# Sequential mutation of an antibody Fv against a Klebsiella/Raoultella-group phage tail protein

Target, phage tail protein: MSFTIKKKVTPIKVYHTLQGAAIAGDSEEISVVYEVTSILSLSDLVGVAEYTVTPEGAAMSGRGELPFVYSGTGNPLEEAEKELKEGLL

Starting Fv, VH then VL: VH: QVQLQQSGPGLVKPSQTLSLTCAISGDSIISSSRYWNWIRQSPSRGLEWLGRIHYRFSGLNDYALSVKSRITINPDTSKNQFSLQLNSVTPEDTAVYYCARSHRFGGSYFDIWGQGTLVTVSS VL: DIQMTQSPSSLSASVGDRVTITCRASQTIFDDLAWYQQKPGKAPKLLIYAANNLQSGVPSRFSGSGSGTDFTLTISSLQPEDFATYYCQQGDRGRTFGQGTKVEIK

Folding the sequences together gives this model.
């Protein structure tokens, strides 16, 4: 289960073979896919979810962890996704 | 419409504890996607972030190194409020204090501010 | 801490002028940069977040640009209500503010 948000970002170009030298890129508006991928822990109505953040065309996704409140019933992945989506609004 | 309303005394004696409260309306302190912050402003130091809390997950709390040993920020979920306590104040702690809202995602910025409280530390 | 240096410290301009304020970080903050406006006796007001995102309710004459260490706030056509002090703030590591730029209307 995932959702998509358009974001305005200003990337940095990083040149690994130039010892990590970097320059500012141009401003972009991109679609970013967020997906809660797993529940890392769930105890006492507190969960920690893992999620990915994938800009369109990305070779690799970003990853994060989300502490969230669980209702005690139903699918914790769906509840984590709801919290993540509400936090980005 | 979200509003942050501050309260607390404007005069504190040196070595005592500065204590302020920020009441939240139009939003909820138990919103899991928010951070609740304190920031101060003085002529000598300018704007200075002091710290932030999450109402539930204390591992997400963070404090400025300059005040970390003296600062406490607490939620009061029953009153939809959060507080600042700064121990052992000196005249250098004289400033206008602001509470402010920030977000867990999308960068660290403060989109809603309280009205400000001038706190003077003086004998 | 990451130091934020604004230029200029103050400026005077006429209504209708294009005004540019710069902010430089002591090390890369990527695009985690916000701009605030503060009028005397008031709290700061968020204008721009994440370098170039206009906050809801802020006039479109305000814009932000930059990433890495060098950032710019631009007011395309200065209005009388834009008389204020402007601050940048990084959010990448800690939260540090620039010293401010006072904009005065001639």

The binder was an antibody Fv. Its residues carry the prefix H: or L: for the heavy or light chain and are numbered sequentially along each chain. Residues without a prefix belong to the target. Every structure and ranking below is a model's computed opinion of the interface, not a laboratory measurement.

The site combined the target's C-terminal helix (Lys82 to Leu88) and the adjoining Leu89 with strand and loop residues. In the starting model, the heavy chain covered the helix and the strand around Pro67. There H:Phe105 lay against Leu66, Leu84, Gly87 and Leu88, H:Phe57 met Val46 and Pro67 to Val69, and H:Arg104 hydrogen-bonded to the backbone of Pro67. The light chain covered Lys8 to Ile12 and Ser27, largely through polar residues. This surface thus offered greasy patches, exposed backbone and charges of both signs.

Each mutant was compared with the current lead, which was replaced only when a mutant ranked better.

## 1. H:p.Ser32Gln with L:p.Asn52Met

In CDR-H1, H:Ser32 hydrogen-bonded to Glu83. In CDR-L2, L:Asn52 made a backbone hydrogen bond to Lys8, and its side chain bonded to Thr10 and Ser27. The double mutant ranked worse, so the starting design remained the current lead. Neither new side chain was placed with confidence. Methionine cannot replace asparagine's polar side-chain bonds, which may have contributed, but the two mutations were not separated.

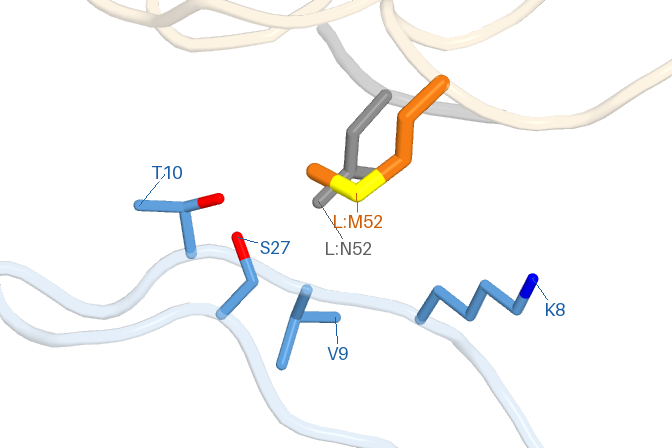
Close-up of L:p.Asn52Met (new side chain orange, old one gray) beside target residues Lys8, Val9, Thr10 and Ser27 (blue). Dashes in these pictures mark polar contacts in a single prediction; the text counts only contacts that most of the models share.

## 2. H:p.Ser33Gly with L:p.Asn52Ser

H:Ser33, in CDR-H1, packed against Gly87, while L:Asn52 held the polar contacts described above. This mutant ranked better and became the current lead. H:Gly33 made only slight contact with Glu86 and Gly87. L:Ser52 kept the backbone bond to Lys8 and a side-chain bond to Thr10, but not the one to Ser27. Elsewhere, H:Ser32 now packed on Glu83, H:Phe105 gained a backbone-to-backbone bond with Gly87, and L:Asp31 packed on Thr10. Smaller side chains may have allowed a closer fit, though the share of each mutation was unknown.

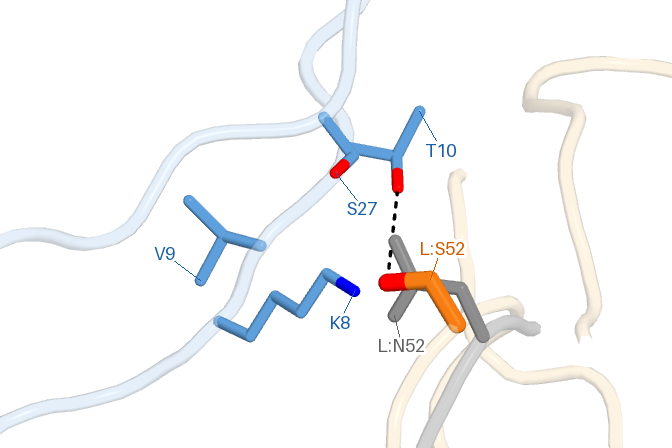
Close-up of L:p.Asn52Ser beside target residues Lys8, Val9, Thr10 and Ser27.

## 3. H:p.His103Lys

H:His103, in CDR-H3, hydrogen-bonded to the backbone of Leu89 at the end of the helix. Lysine at this position was predicted to be advantageous, and the mutant became the current lead. H:Lys103 kept the bond to the Leu89 backbone and also packed against that residue. The likely gain came from lysine's long, flexible chain, which can pair a polar end with a hydrophobic stem.

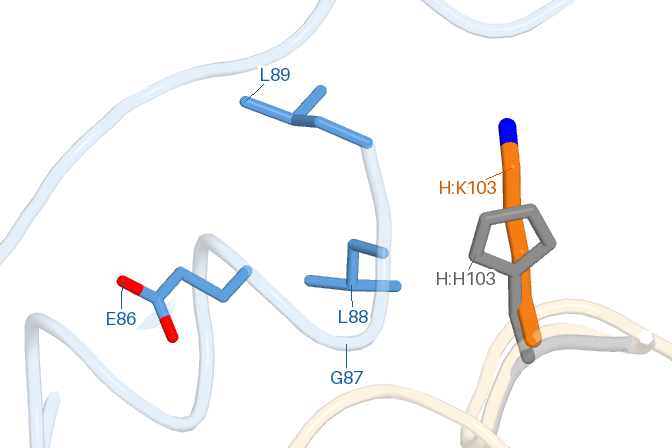
Close-up of H:p.His103Lys beside target residues Glu86, Gly87, Leu88 and Leu89.

## 4. L:p.Ser52Arg

L:Ser52 now sat against Lys8, with a backbone bond to it and a side-chain bond to Thr10. Arginine was predicted to weaken binding greatly, and the current lead was kept. The new side chain still bonded to Thr10, but both Lys8 contacts disappeared, as did L:Asp31's bond to the Thr10 backbone and its packing there. H:Lys103 also lost its bond to Leu89, although H:Arg34 gained one to the same backbone. A plausible cause was repulsion between the positive charges of arginine and Lys8.

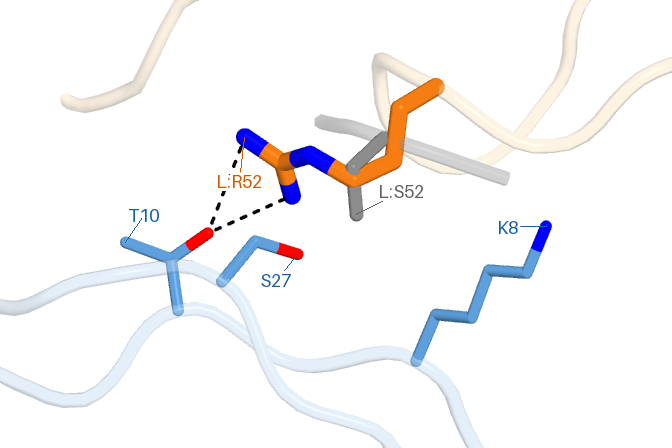
Close-up of L:p.Ser52Arg beside target residues Lys8, Thr10 and Ser27.

## 5. H:p.Ser32Glu with H:p.Tyr55Asn

H:Ser32 both hydrogen-bonded to and packed on Glu83. H:Tyr55, in CDR-H2, made only marginal contact with Val69. The pair ranked far worse and was not carried forward. The model settled on no reliable position for either new residue. Glutamate would have put a second negative charge near Glu83, a likely penalty, but the effect of H:p.Tyr55Asn could not be separated from it.

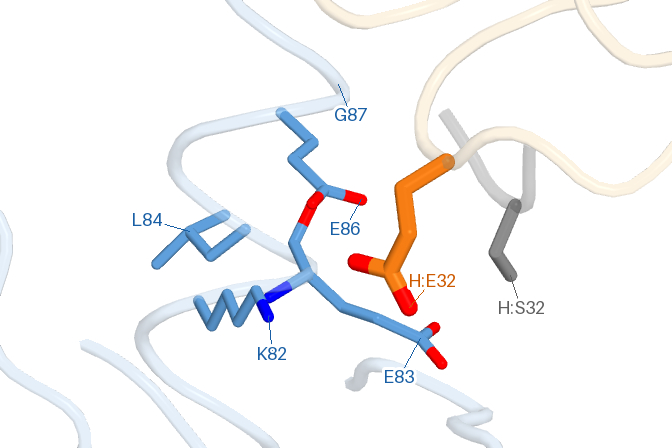
Close-up of H:p.Ser32Glu, laid onto the earlier design's pose, beside target residues Lys82, Glu83, Leu84, Glu86 and Gly87.

## 6. H:p.Tyr55Ile with H:p.Phe105Trp

H:Tyr55 again began with its marginal Val69 contact. H:Phe105 was far more engaged, packing on Leu66, Leu84, Gly87 and Leu88 and sharing a backbone-to-backbone bond with Gly87. Together these mutations were predicted to be severely damaging, and the current lead stood. Both replacements lacked a dependable placement. Tryptophan is aromatic like phenylalanine but bulkier, so size may have been the difficulty at 105; the mutant could not show which change mattered.

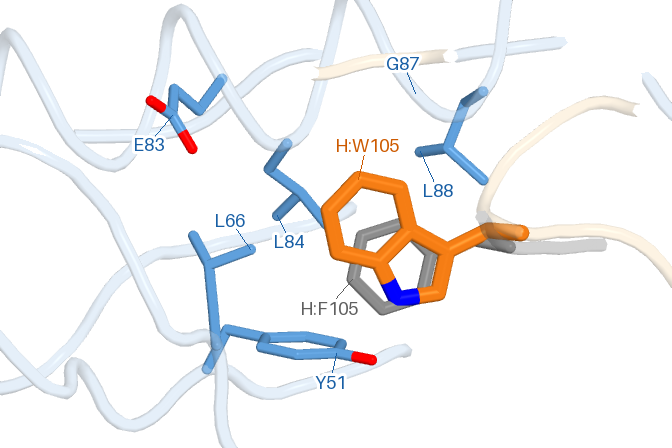
Close-up of H:p.Phe105Trp beside target residues Tyr51, Leu66, Glu83, Leu84, Gly87 and Leu88.

## 7. H:p.Gly33Asp

H:Gly33 lay lightly against Glu86 and Gly87. Aspartate ranked far worse, leaving the current lead unchanged. H:Asp33 did pack on Gly87, and L:Ser52 gained a bond to Ser27. Against that, H:Ser32 lost its bond to Glu83, H:Arg34 its bond to the Glu86 backbone, and H:Lys103 its packing on Leu89. The added negative charge beside an acidic stretch of helix probably disturbed this corner.

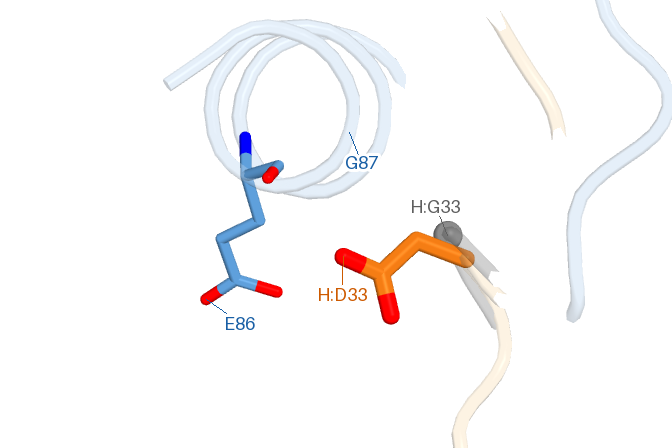
Close-up of H:p.Gly33Asp beside target residues Glu86 and Gly87.

## 8. L:p.Ala51Gln

L:Ala51, in CDR-L2, only grazed Thr10. Glutamine was predicted to weaken binding by a large margin, and the mutant was set aside. It formed a new hydrogen bond to Thr10, yet L:Asp31 lost both its bond to the Thr10 backbone and its packing on that residue, and L:Ser67 no longer packed there. The larger side chain may have crowded its neighbors, trading several contacts for one.

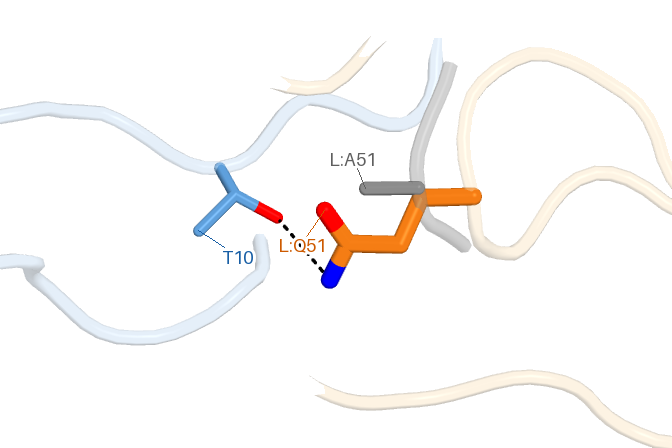
Close-up of L:p.Ala51Gln beside target residue Thr10.

## 9. H:p.Tyr55Asn with L:p.Asp31Thr

H:Tyr55 had its slight Val69 contact, and L:Asp31, in CDR-L1, hydrogen-bonded to the backbone of Thr10 and packed on its side chain. This mutant also ranked far worse, so the lead did not change. Neither asparagine nor threonine was confidently positioned. Threonine is shorter on its polar side and uncharged, which may have cost the Thr10 contacts. H:p.Tyr55Asn had now appeared in two strongly damaging mutants, each time with a partner.

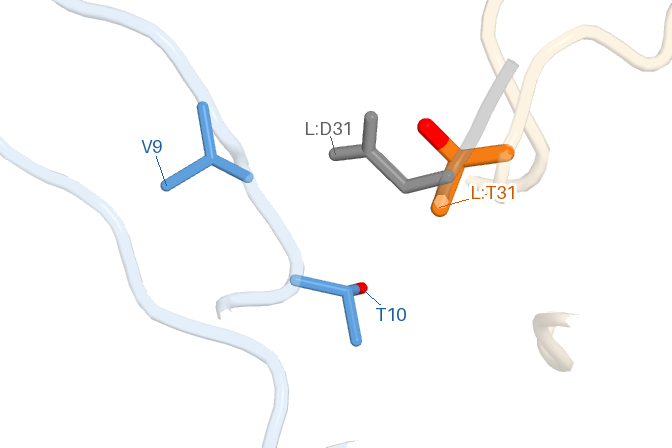
Close-up of L:p.Asp31Thr beside target residues Val9 and Thr10.

## 10. H:p.Lys103Thr

H:Lys103 bonded to the backbone of Leu89 and packed on the same residue. Its replacement by threonine was predicted to be highly damaging, and lysine was retained. The model offered no trustworthy placement for H:Thr103. Threonine is much shorter and carries no charge, so it probably could not reproduce lysine's reach.

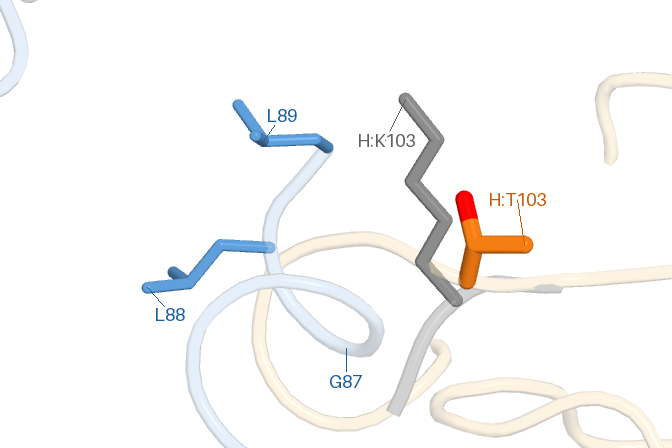
Close-up of H:p.Lys103Thr, laid onto the earlier design's pose, beside target residues Gly87, Leu88 and Leu89.

## 11. H:p.Phe57Val with H:p.Asp111Glu

H:Phe57, in CDR-H2, packed broadly on Val46, Pro67, Phe68 and Val69. H:Asp111, in CDR-H3, had no steady contact with the target. The double mutant was predicted to strengthen binding and became the current lead. H:Val57 touched only Val46, and H:Glu111 still had no steady contact. H:Ser32 exchanged its bond to Glu83 for packing on Lys82 and Glu86, H:Gly33 gained a backbone bond to Glu83, and L:Ser52 lost its backbone bond to Lys8. These mixed changes did not clearly explain the improvement, nor could it be assigned to either mutation.

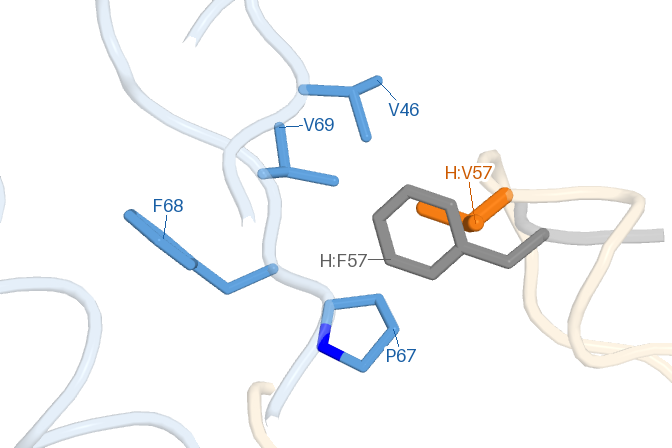
Close-up of H:p.Phe57Val beside target residues Val46, Pro67, Phe68 and Val69.

## 12. H:p.Gly33Ser with L:p.Ser52Asn

This mutant restored the starting residues at both positions. In the current lead, H:Gly33 made a backbone bond to Glu83, and L:Ser52 packed on Lys8. The reversal ranked far worse and was rejected. L:Asn52 recovered its backbone bond to Lys8 and side-chain bonds to Thr10 and Ser27, and H:Ser32 regained its bond to Glu83. However, H:Ser33 packed on Glu86 without the backbone bond, while H:Ser32 lost its packing on Lys82 and Glu86, and H:Arg104 its packing on Glu83. More light-chain hydrogen bonds evidently did not guarantee a better rank.

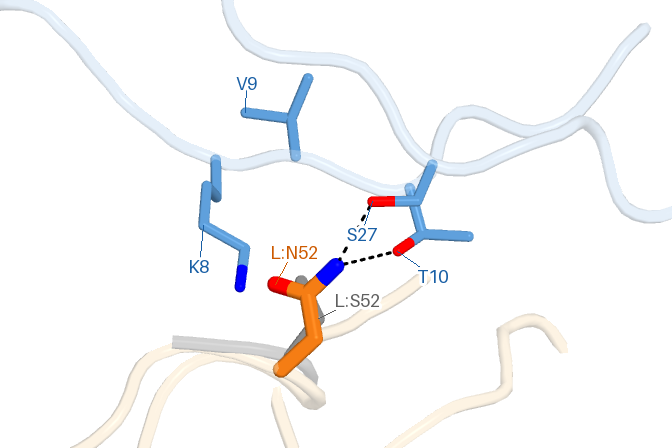
Close-up of L:p.Ser52Asn beside target residues Lys8, Val9, Thr10 and Ser27.

## 13. H:p.Phe105Arg

H:Phe105 still packed on Leu66, Leu84, Gly87 and Leu88 and kept its backbone-to-backbone bond with Gly87. Arginine was predicted to weaken binding severely, so phenylalanine stayed. No confident position emerged for the new side chain. Placing a charge among leucines was the likely fault, since arginine cannot replace an aromatic ring's hydrophobic contact.

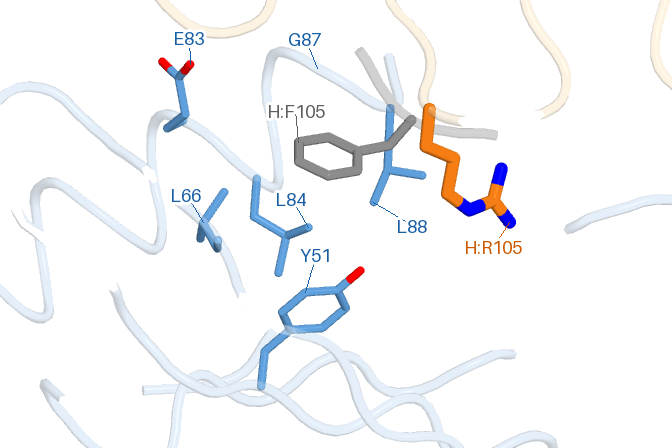
Close-up of H:p.Phe105Arg, laid onto the earlier design's pose, beside target residues Tyr51, Leu66, Glu83, Leu84, Gly87 and Leu88.

## 14. H:p.Lys103Ser with H:p.Arg104Glu

H:Lys103 held Leu89 as before. H:Arg104 hydrogen-bonded to the backbone of Pro67, packed on Glu83 and formed a salt bridge with it. Changing both ranked far worse, and the lead was unchanged. Both new residues were left without a credible placement. Glutamate would have turned attraction to Glu83 into repulsion, while serine was too short to match lysine; their separate effects remained unresolved.

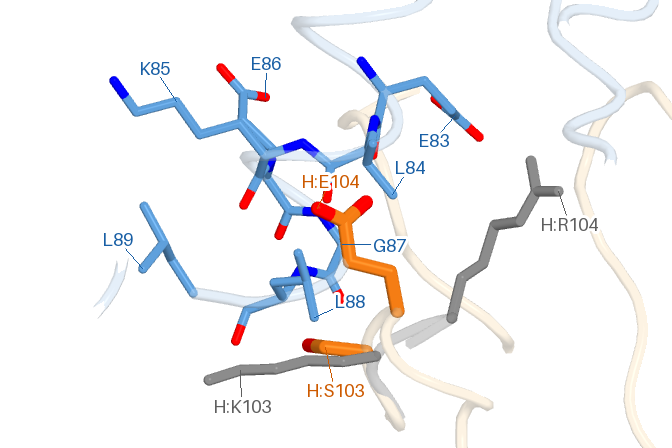
Close-up of H:p.Lys103Ser and H:p.Arg104Glu, laid onto the earlier design's pose, beside target residues Glu83, Leu84, Lys85, Glu86, Gly87, Leu88 and Leu89.

## 15. H:p.Arg104Ile with L:p.Ser52Asp

H:Arg104 had the same Pro67 and Glu83 contacts, and L:Ser52 packed on Lys8. The combination was predicted to be strongly damaging and was discarded. Neither isoleucine nor aspartate was placed reliably. Isoleucine cannot form a salt bridge with Glu83, a probable loss. Aspartate's charge was opposite to that of Lys8, yet any benefit was not enough to rescue the pair.

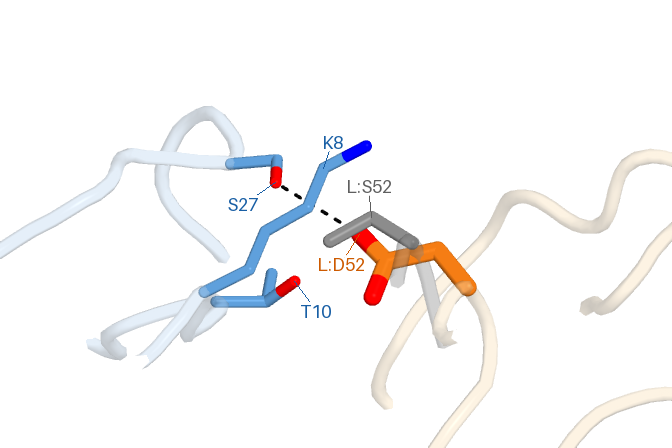
Close-up of L:p.Ser52Asp beside target residues Lys8, Thr10 and Ser27.

## 16. H:p.Tyr55Trp with H:p.Arg56Trp

H:Tyr55 now packed on Val69. Its neighbor H:Arg56 packed there too and hydrogen-bonded to the backbone of Asp44. The double tryptophan mutant ranked far worse, and the lead was kept. H:Trp55 still met Val69, and H:Trp56 packed on Val46 and Val69, but the Asp44 bond was gone. H:Ser32 and H:Arg34 gained bonds to Glu83 and the Leu89 backbone, while H:Ser32 lost its packing on Lys82 and Glu86, and H:Gly33 its backbone bond. Extra aromatic surface apparently did not compensate for lost polar contacts.

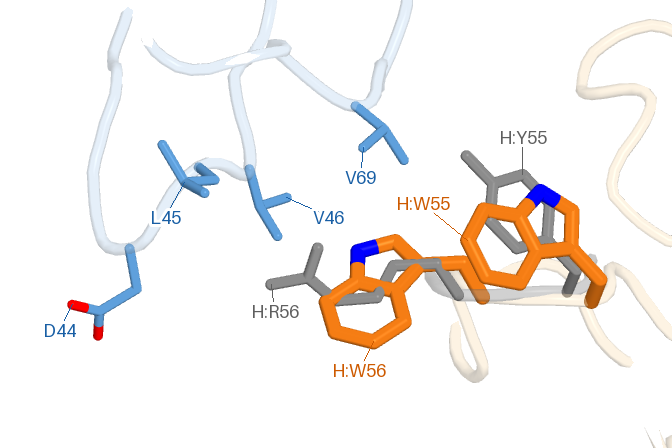
Close-up of H:p.Tyr55Trp and H:p.Arg56Trp beside target residues Asp44, Leu45, Val46 and Val69.

## 17. H:p.Arg34Ser with H:p.Arg104Gly

H:Arg34, in CDR-H1, hydrogen-bonded to the backbone of Glu86, and H:Arg104 kept its Pro67 and Glu83 contacts. Removing both arginines was predicted to be greatly damaging, and the mutant was not adopted. Neither replacement had a confident placement. Serine is short and glycine has no side chain, so the long, charged contacts were probably lost, though the mutant did not show which arginine mattered more.

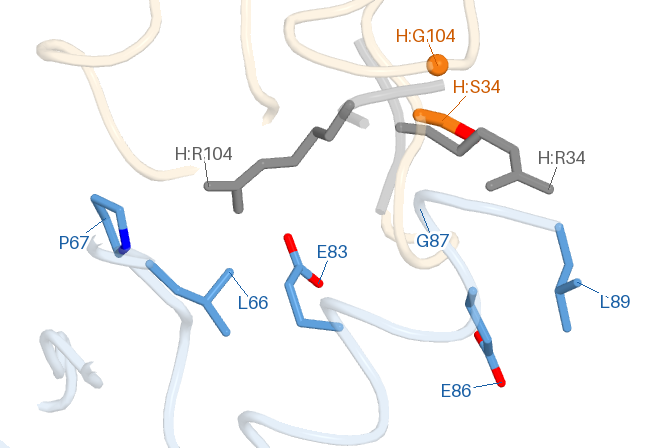
Close-up of H:p.Arg34Ser and H:p.Arg104Gly, laid onto the earlier design's pose, beside target residues Leu66, Pro67, Glu83, Glu86, Gly87 and Leu89.

## The overall best design

The lead from mutant 11 was the overall best. It differed from the start by H:p.Ser33Gly, H:p.Phe57Val, H:p.His103Lys, H:p.Asp111Glu and L:p.Asn52Ser. It ranked far better than the start, with moderate confidence in its modelled interface.

Best Fv, VH then VL: VH: QVQLQQSGPGLVKPSQTLSLTCAISGDSIISSGRYWNWIRQSPSRGLEWLGRIHYRVSGLNDYALSVKSRITINPDTSKNQFSLQLNSVTPEDTAVYYCARSKRFGGSYFEIWGQGTLVTVSS VL: DIQMTQSPSSLSASVGDRVTITCRASQTIFDDLAWYQQKPGKAPKLLIYAASNLQSGVPSRFSGSGSGTDFTLTISSLQPEDFATYYCQQGDRGRTFGQGTKVEIK

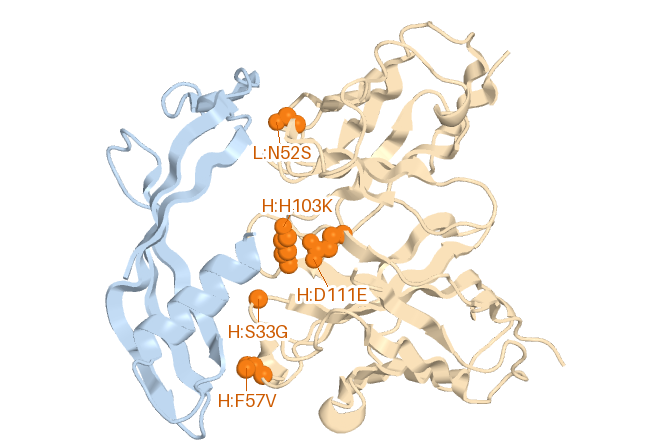
The whole final complex, with the target pale blue, the binder pale orange and the side chains that differ from the start as orange spheres.

## What this target wanted from a binder

The predictions favored a heavy chain that capped the C-terminal helix with a hydrophobic center and positively charged surroundings. H:105 called for phenylalanine: arginine alone was strongly damaging, and tryptophan failed alongside another mutation. At H:103, a long lysine was favored over histidine and threonine in single changes. H:104 appeared to need arginine, facing Glu83 and the Pro67 backbone, but its replacements were tested only in pairs. The same doubt applied to H:Arg34 and H:Arg56, which reached backbone at Glu86 and Asp44.

Small residues suited the tight positions. Glycine was favored at H:33, where aspartate alone was harmful; serine there was tested only with a change at L:52. Serine was retained at L:52, beside Lys8, where arginine alone was harmful. Alanine at L:51 was preferred to glutamine. L:Asp31 served Thr10, though its replacement was never isolated. Valine at H:57 was accepted only together with H:p.Asp111Glu, so its own value remained open.

The predictions advised against added negative charge near Glu83 and Glu86, positive charge near Lys8, and charge within the leucine patch. They also cautioned against judging a mutation by its own new contacts, because a gained hydrogen bond or larger surface often accompanied losses nearby.